Student: How does a small protein grip a surface made largely of greasy side chains and a strand edge, whose backbone needs hydrogen-bond partners? That is the problem posed by this AraC family ligand binding domain-containing protein from Lentzea.

The target sequence is: MTDLRPVVTASSEAAELPFLATTHRVLVPAAATGGALSALDAGIVPTGFAPPLHQHLSEHELFIVASGAVRFVAGDVTQVVEGSGMAFLPAREAHSFQVLHDAQMYVLTVPSGLALAGNYERFVMAVSALSGAAAPTDEELFGRLATLGAQHDIPIVGPPPQMQESA

The starting minibinder, of 80 residues, is: MRLLGVGFLRSMRLLAHFEFEDDDDRGEAVLYRINGFYVAFFFDEDGDVYVVVLADDDDDEDEDDVFDRLYEFYRRAKRR

Backbone model:
Amino acid sequence: MTDLRPVVTASSEAAELPFLATTHRVLVPAAATGGALSALDAGIVPTGFAPPLHQHLSEHELFIVASGAVRFVAGDVTQVVEGSGMAFLPAREAHSFQVLHDAQMYVLTVPSGLALAGNYERFVMAVSALSGAAAPTDEELFGRLATLGAQHDIPIVGPPPQMQESA
Amino acid sequence: MRLLGVGFLRSMRLLAHFEFEDDDDRGEAVLYRINGFYVAFFFDEDGDVYVVVLADDDDDEDEDDVFDRLYEFYRRAKRR
């Protein structure tokens, strides 16, 4: 019998996880919900950031944009969230985004099937552990991210979105 | 406005989004029900975020009562 307790996290007090151009923080560890959900503070994601096109094999993903502007891309759908809003990306939906104006973002994941949540959370932790290594070239970093992603059921399936930024 | 490609599964539902204010604090709150949990984000005026998660263990519980419980956890964390 799992005796689940309330979780209360002030993001400013959560441990920092350097993650690419951002600093993530775990707000709700998957373990604290019996694997039913995981929630991360992605921090302020800088203008121009765009990850490669990827998908999550076992988790549905909810992005929360609290400020700034983010263009989400999934298949043929492109939508911009300005100010505040949300984007829901089901498991196995290939997607990416580009930050148009520095954006405070949160990422929540839940299981899409029988597996438990936490793959994205653990991926972030694994990438964070790379921050102590010598600075890799962009090509080397991409390869490491692709390897870690695959190990956490987050395959890269294409390049970052092609953006026509008016600068 | 319609957000194509952005949506909710039955296991994820936005319940409320509102501003709050009391004597010592003001901000915004967003309440979700996600996969058997209530999840509240409290954004205070100083730019801090607090996340409160409670298990949904009472099918008859009024959403206003759930929010009151979530808010009390937020208030306690804020006051420390």

Tutor: It has to cover the nonpolar surface while satisfying the backbone. At the start, Val49, Val51 and Val53 in the binder's fourth strand pair with target Ser11, Thr9 and Val7, while aromatic residues on its second and third strands lie against mostly hydrophobic patches. Every structure here, and every gain, loss or tie, is computed rather than measured. Each candidate adds mutations to the parent, the best binder design so far.

Student: What does p.Ala77His do?

Tutor: This candidate is expected to be a stronger binder, and it becomes the parent. Ala77, in the binder's helix, only grazes target Val8. Histidine rests against that valine and hydrogen-bonds to target Glu13, so its polar ring seems to suit a spot where greasy and charged groups meet.

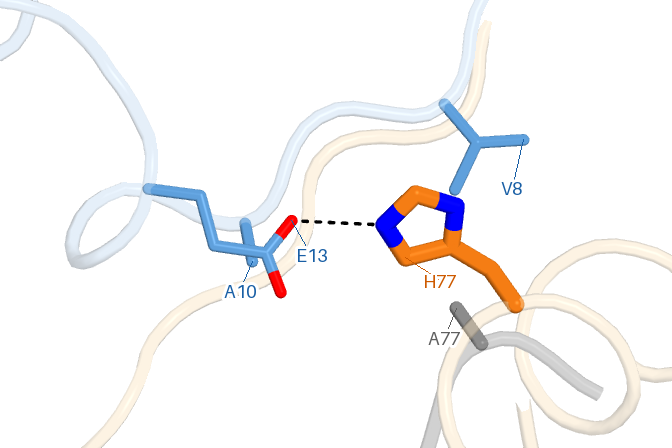
The p.Ala77His site, with the old side chain gray, the new one orange, and target Val8, Ala10 and Glu13 blue. These views use one predicted model apiece and draw its polar contacts as dashes; a bond that most other predictions lack is treated as absent in the text.

Student: What about p.Phe37Glu with p.Val52Phe?

Tutor: A much weaker binder is expected, with no reliable bound arrangement. In the parent, third-strand Phe37 covers target Leu4, Thr33 and Ala36, and fourth-strand Val52 meets target Val8. Burying a charge could hurt at the first site and crowding at the second, but their effects cannot be separated here.

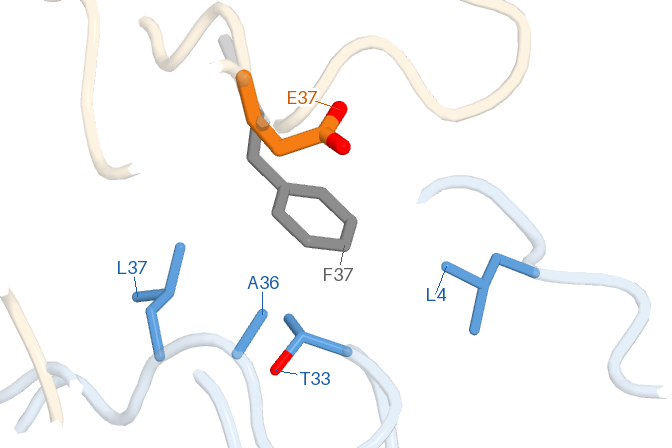
The p.Phe37Glu site on the parent's pose, with target Leu4, Thr33, Ala36 and Leu37.

Student: And p.Lys78Arg?

Tutor: It is expected to be a far weaker binder. Lys78, in the binder's helix, has no consistent target contact, and arginine keeps its charge, yet the candidate cannot be placed with confidence. The contacts do not explain this.

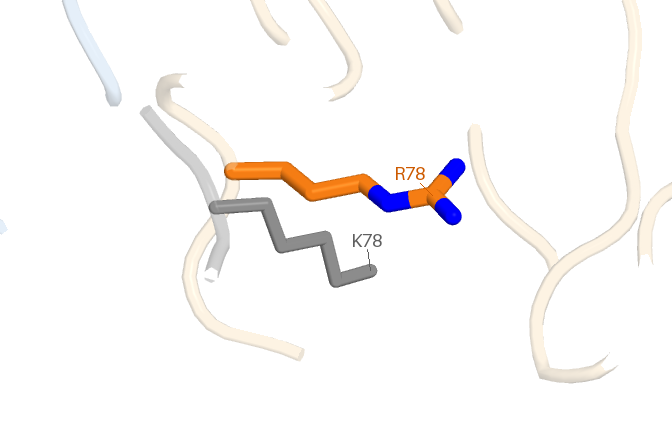
The p.Lys78Arg site, with no target residue near enough to be drawn.

Student: How do p.Met1Phe and p.Val53Ile fare together?

Tutor: They are expected to give a much weaker binder, whose position on the target is uncertain. The binder's terminal Met1 has no settled partner in this parent, while its Val53 pairs with the backbone of target Val7 and touches target Val28. Isoleucine's extra carbon might strain that pairing, though the new phenylalanine could also be responsible.

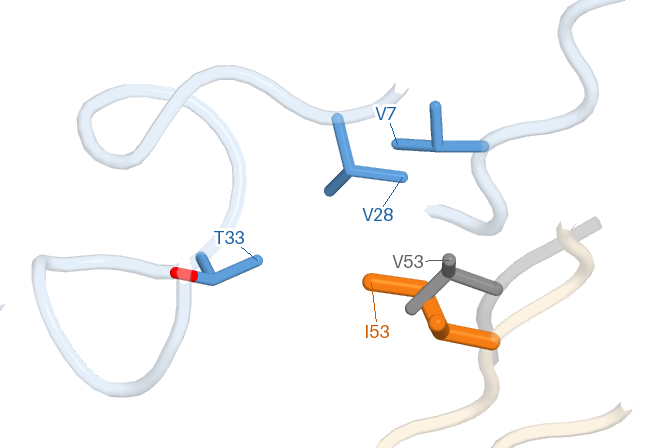
The p.Val53Ile site, with target Val7, Val28 and Thr33.

Student: What happens with p.Val6Met?

Tutor: We expect a stronger binder, and the mutation is carried forward. Val6, in a binder loop, makes no lasting contact, whereas methionine just reaches target Met86. A longer, flexible nonpolar chain may help, although so light a touch is a thin explanation.

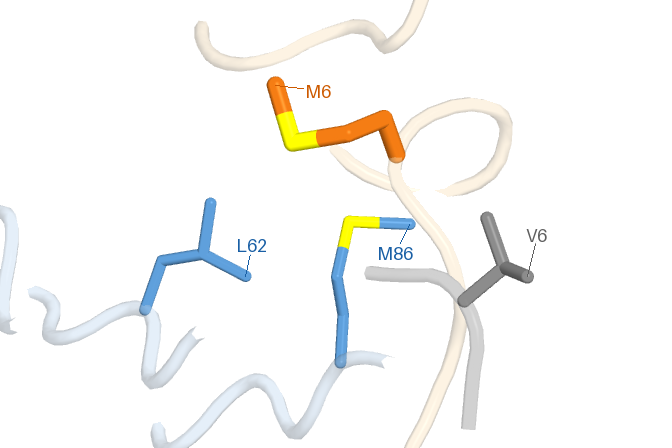
The p.Val6Met site, with the earlier binder laid onto the candidate's pose beside target Leu62 and Met86.

Student: What does p.Ser11Glu do in that loop?

Tutor: The candidate is expected to be a much weaker binder. The parent's Ser11 brushes target Val110, and with glutamate no dependable complex emerges. A carboxylate would probably give up water near this nonpolar surface without gaining a partner.

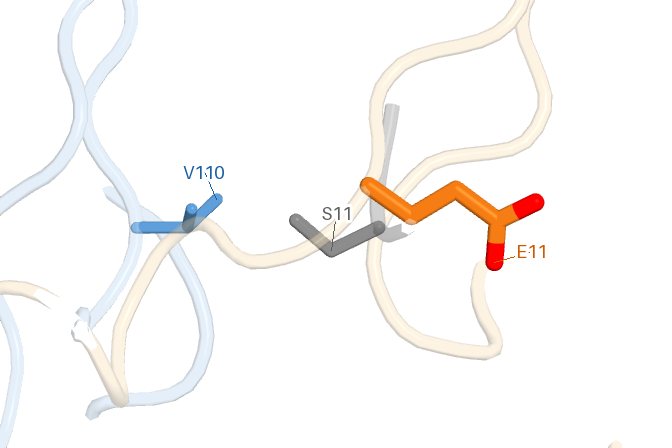
The p.Ser11Glu site on the parent's pose, with target Val110.

Student: And p.Ser11Val with p.Val49Thr?

Tutor: This pair is expected to make a stronger binder, which becomes the parent. Binder Val11 nestles against target Leu62 and Phe88. On the fourth strand, Thr49 keeps the backbone bond to target Ser11 and the packing against target Tyr106, and adds a hydrogen bond to that tyrosine. Threonine offers a hydroxyl within a valine-like shape. Either mutation could supply the gain, which comes despite binder Ile34 and Phe37 losing touch with target Leu37.

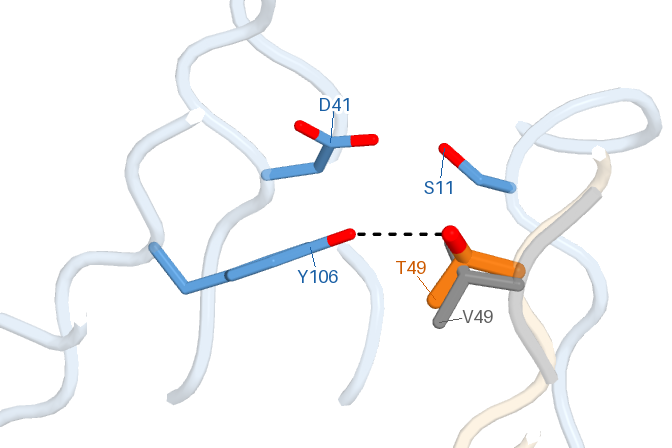
The p.Val49Thr site, with target Ser11, Asp41 and Tyr106.

Student: What comes of p.Phe8His with p.Tyr50Phe?

Tutor: Predicted binding is about the same, so the parent stays. In the binder's loop, Phe8 touches target Met86 and Phe88, while histidine keeps only Phe88. Either ring at fourth-strand position 50 lies on target Ala10. The tyrosine hydroxyl and that Met86 contact look dispensable, unless opposing effects cancel.

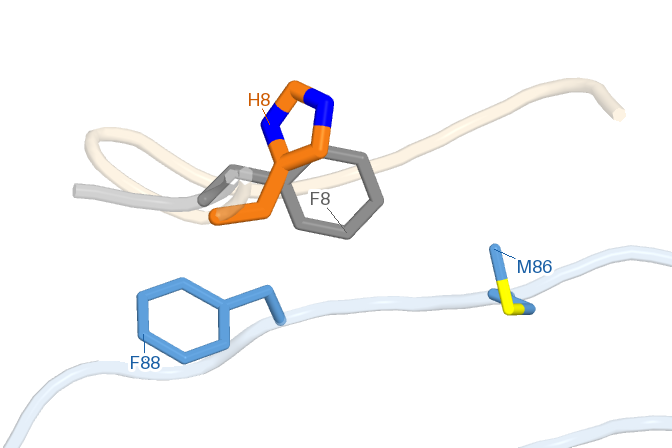
The p.Phe8His site, with target Met86 and Phe88.

Student: What about p.Phe41Ser?

Tutor: A far weaker binder is expected. From the binder's third strand, Phe41 spans target Ile64, Tyr106 and Leu108. Small, polar serine probably leaves that hydrophobic patch unfilled, and the candidate has no convincing placement.

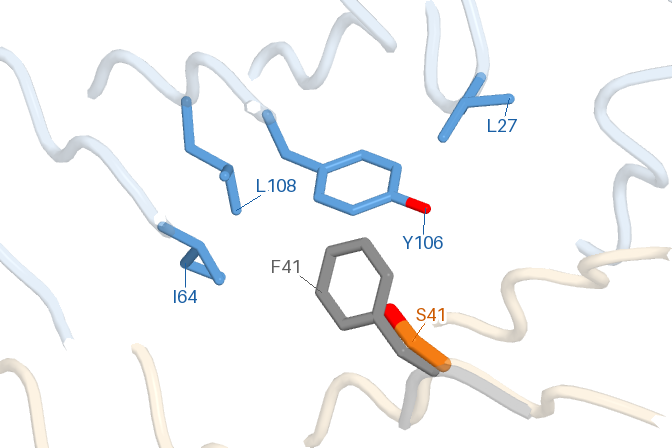
The p.Phe41Ser site on the parent's pose, with target Leu27, Ile64, Tyr106 and Leu108.

Student: How does p.Leu54Phe with p.His77Trp compare?

Tutor: It is expected to be a much weaker binder than the parent. Fourth-strand Phe54 still meets target Pro6, and Trp77 still meets target Val8, but the hydrogen bond to target Glu13 disappears. Binder Asp48 also loses its hydrogen bonds and packing with target Ser12. The added bulk may disturb these polar contacts, though neither mutation can be singled out.

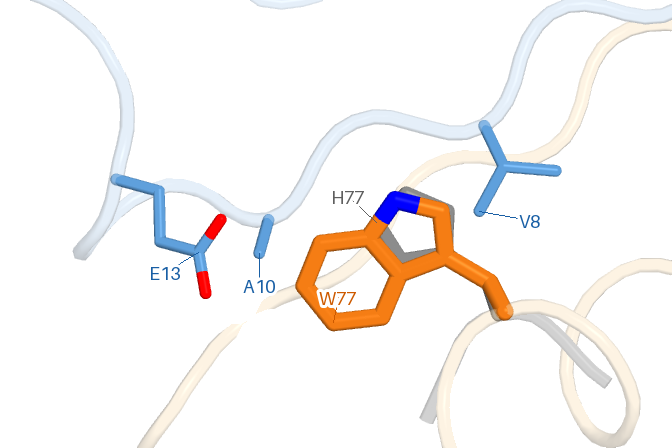
The p.His77Trp site, with target Val8, Ala10 and Glu13.

Student: And p.Phe8Leu with p.Phe73Leu?

Tutor: The result is expected to be a stronger binder, and both mutations are kept. Loop residue Leu8 retains target Phe88 but gives up Met86, and helix residue Leu73 retains target Pro6 but gives up Val8. Meanwhile binder Val53 gains contact with target Leu37. One or both smaller side chains may let the sheet settle more comfortably.

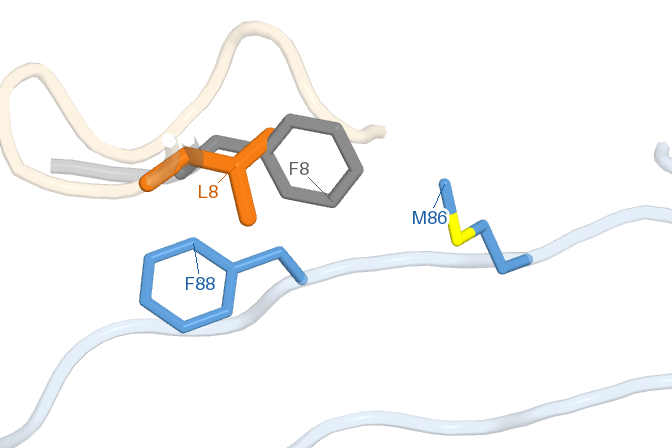
The p.Phe8Leu site, with target Met86 and Phe88.

Student: What does p.Met1Asn do?

Tutor: It is expected to give a weaker binder. In the current parent, binder Met1 lies against target Phe72, Val73, Ala74 and Val77, with a backbone hydrogen bond to target Gln79. Asparagine bonds to Gln79 but loses the packing, and binder Val53 parts from target Leu37. A polar bond apparently cannot replace that hydrophobic cover.

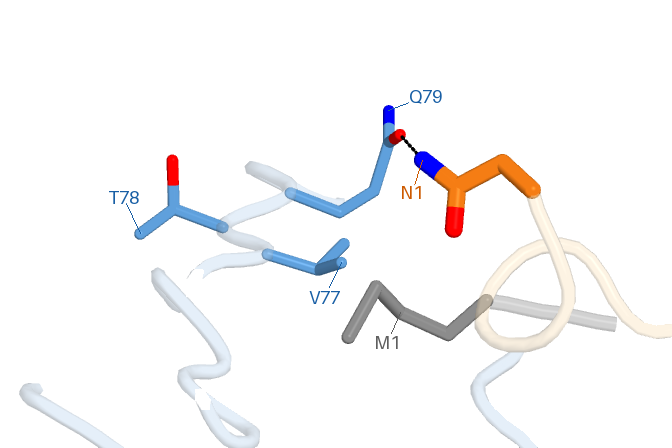
The p.Met1Asn site, with the earlier binder laid onto the candidate's pose beside target Val77, Thr78 and Gln79.

Student: What about p.Asp48Thr with p.Leu73Ile?

Tutor: We expect a much weaker binder. Asp48, on the binder's fourth strand, hydrogen-bonds to target Ser12, including its backbone, whereas threonine only skims target Ala10, Ser11 and Ser12. Binder Val53 also loses target Leu37. Binder Ile73 keeps target Pro6 and adds Val8, and binder Thr49 gains a backbone hydrogen bond to target Ser11, but these do not compensate. Losing the aspartate's bonds is a plausible cause, though it is not isolated.

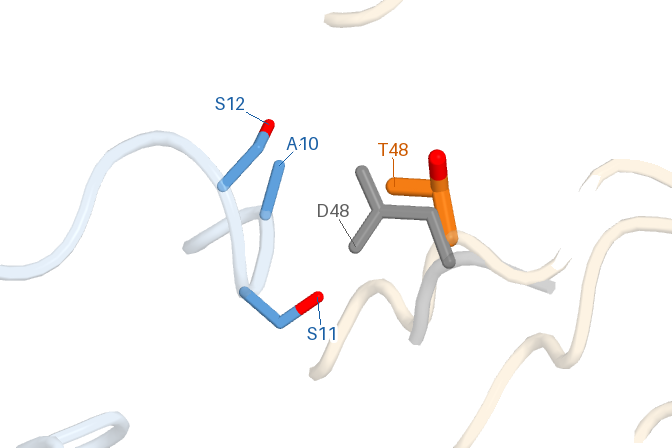
The p.Asp48Thr site, with target Ala10, Ser11 and Ser12.

Student: How does p.Val52Tyr fare?

Tutor: This candidate is expected to be a far weaker binder, with no well-defined fit. Binder Val52 sits against target Val8 where the strands pair, and a ring probably lacks room there. That agrees with the earlier candidate containing p.Val52Phe, and here no second mutation clouds the result.

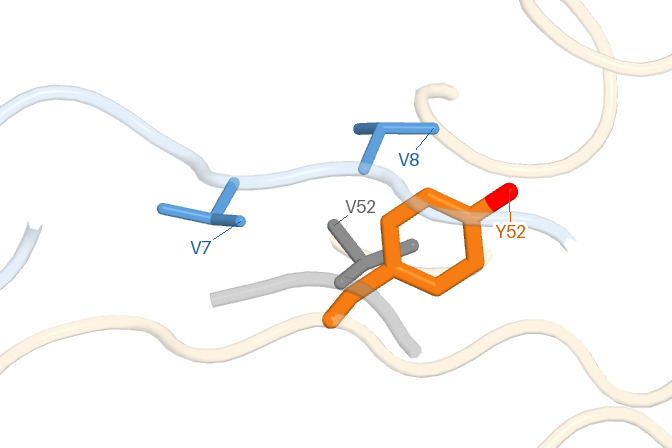
The p.Val52Tyr site, with target Val7 and Val8.

Student: And p.Phe43Tyr?

Tutor: It is expected to be a comparable binder and is not carried forward. This third-strand ring keeps target Tyr106 and adds Ala66. Binder Val11, Met12 and Phe37 also pick up target Phe88, Met86 and Leu37, respectively. The hydroxyl seems tolerated, but extra contacts need not improve predicted binding.

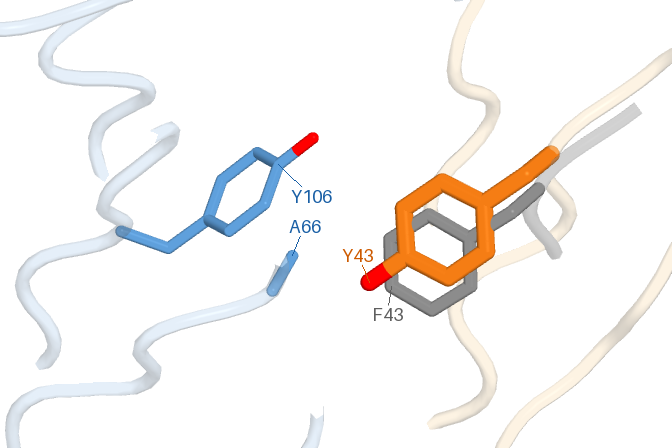
The p.Phe43Tyr site, with target Ala66 and Tyr106.

Student: What happens with p.Phe37Ile?

Tutor: A much weaker binder is expected. Binder Phe37 covers the target's Met1, Leu4, Thr33 and Ala36, while isoleucine makes only glancing contact with target Thr33, Ala36 and Leu37. Binder Val53 loses target Leu37, although binder Val11 and Met12 gain target Phe88 and Met86. Being nonpolar seems insufficient here without the ring's reach and breadth.

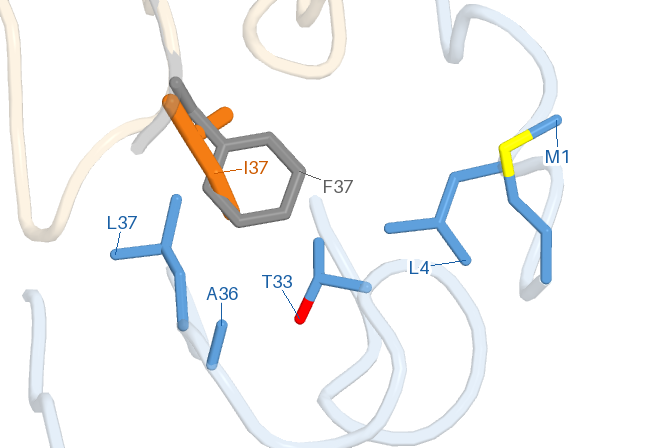
The p.Phe37Ile site, with target Met1, Leu4, Thr33, Ala36 and Leu37.

Student: What does p.Gly5Arg do?

Tutor: Expected binding is essentially unchanged, and the parent stays. Neither residue at this binder loop position holds on to the target, so the arginine may simply face water. Binder Val11 and Phe37 gain target Phe88 and Leu37, without evident benefit.

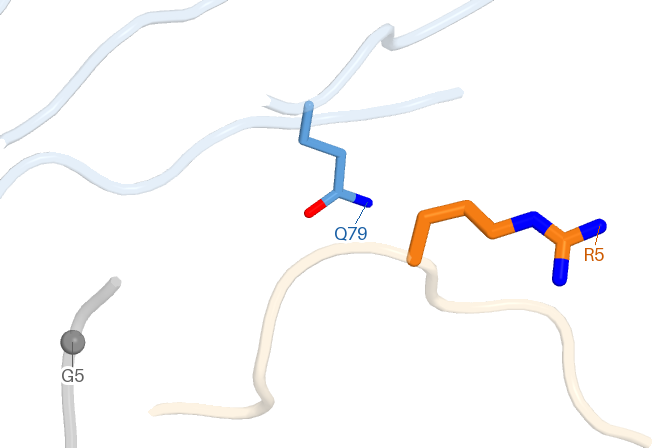
The p.Gly5Arg site, with the earlier binder laid onto the candidate's pose beside target Gln79.

Student: Which design is best overall?

Tutor: The one carrying p.Val6Met, p.Phe8Leu, p.Ser11Val, p.Val49Thr, p.Phe73Leu and p.Ala77His. It is expected to be a much stronger binder than the starting design, and its interface is predicted with confidence.

Its sequence is: MRLLGMGLLRVMRLLAHFEFEDDDDRGEAVLYRINGFYVAFFFDEDGDTYVVVLADDDDDEDEDDVFDRLYELYRRHKRR

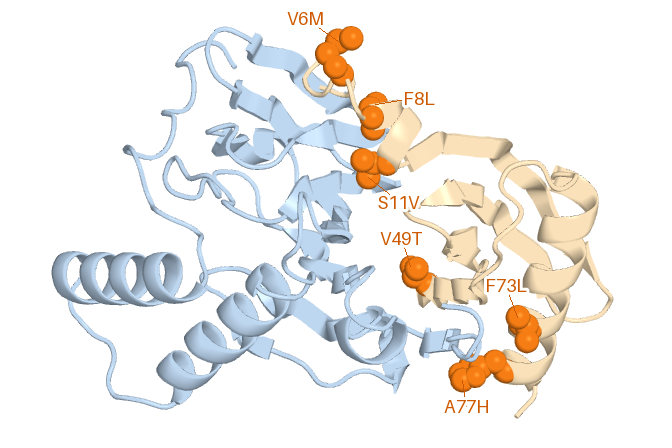
The whole final complex, with the target pale blue, the binder pale orange, and side chains that differ from the start as orange spheres.

Student: So what does this target want from a binder?

Tutor: The predictions favor a compact strand, with binder Thr49, Val51 and Val53 pairing with the target's backbone and Val52 resting on target Val8. They favor aromatic rings at binder positions 37 and 41 to cover the patches around target Leu4 and Ile64. Nonpolar chains suit binder positions 1 and 6, and the preferred combinations have valine at 11 and leucine at 8 and 73. Polar groups fit where they find partners: binder Asp48 with target Ser12, Thr49 with target Tyr106, and His77 with target Glu13.

On the binder, the predictions argue against a ring at 52, glutamate at 11, asparagine at 1, and giving up the rings at 37 or 41. Even arginine for Lys78 is disfavored, for no visible reason. Overall, they favor nonpolar side chains sized to each patch, around a paired strand whose hydrogen bonds stay intact.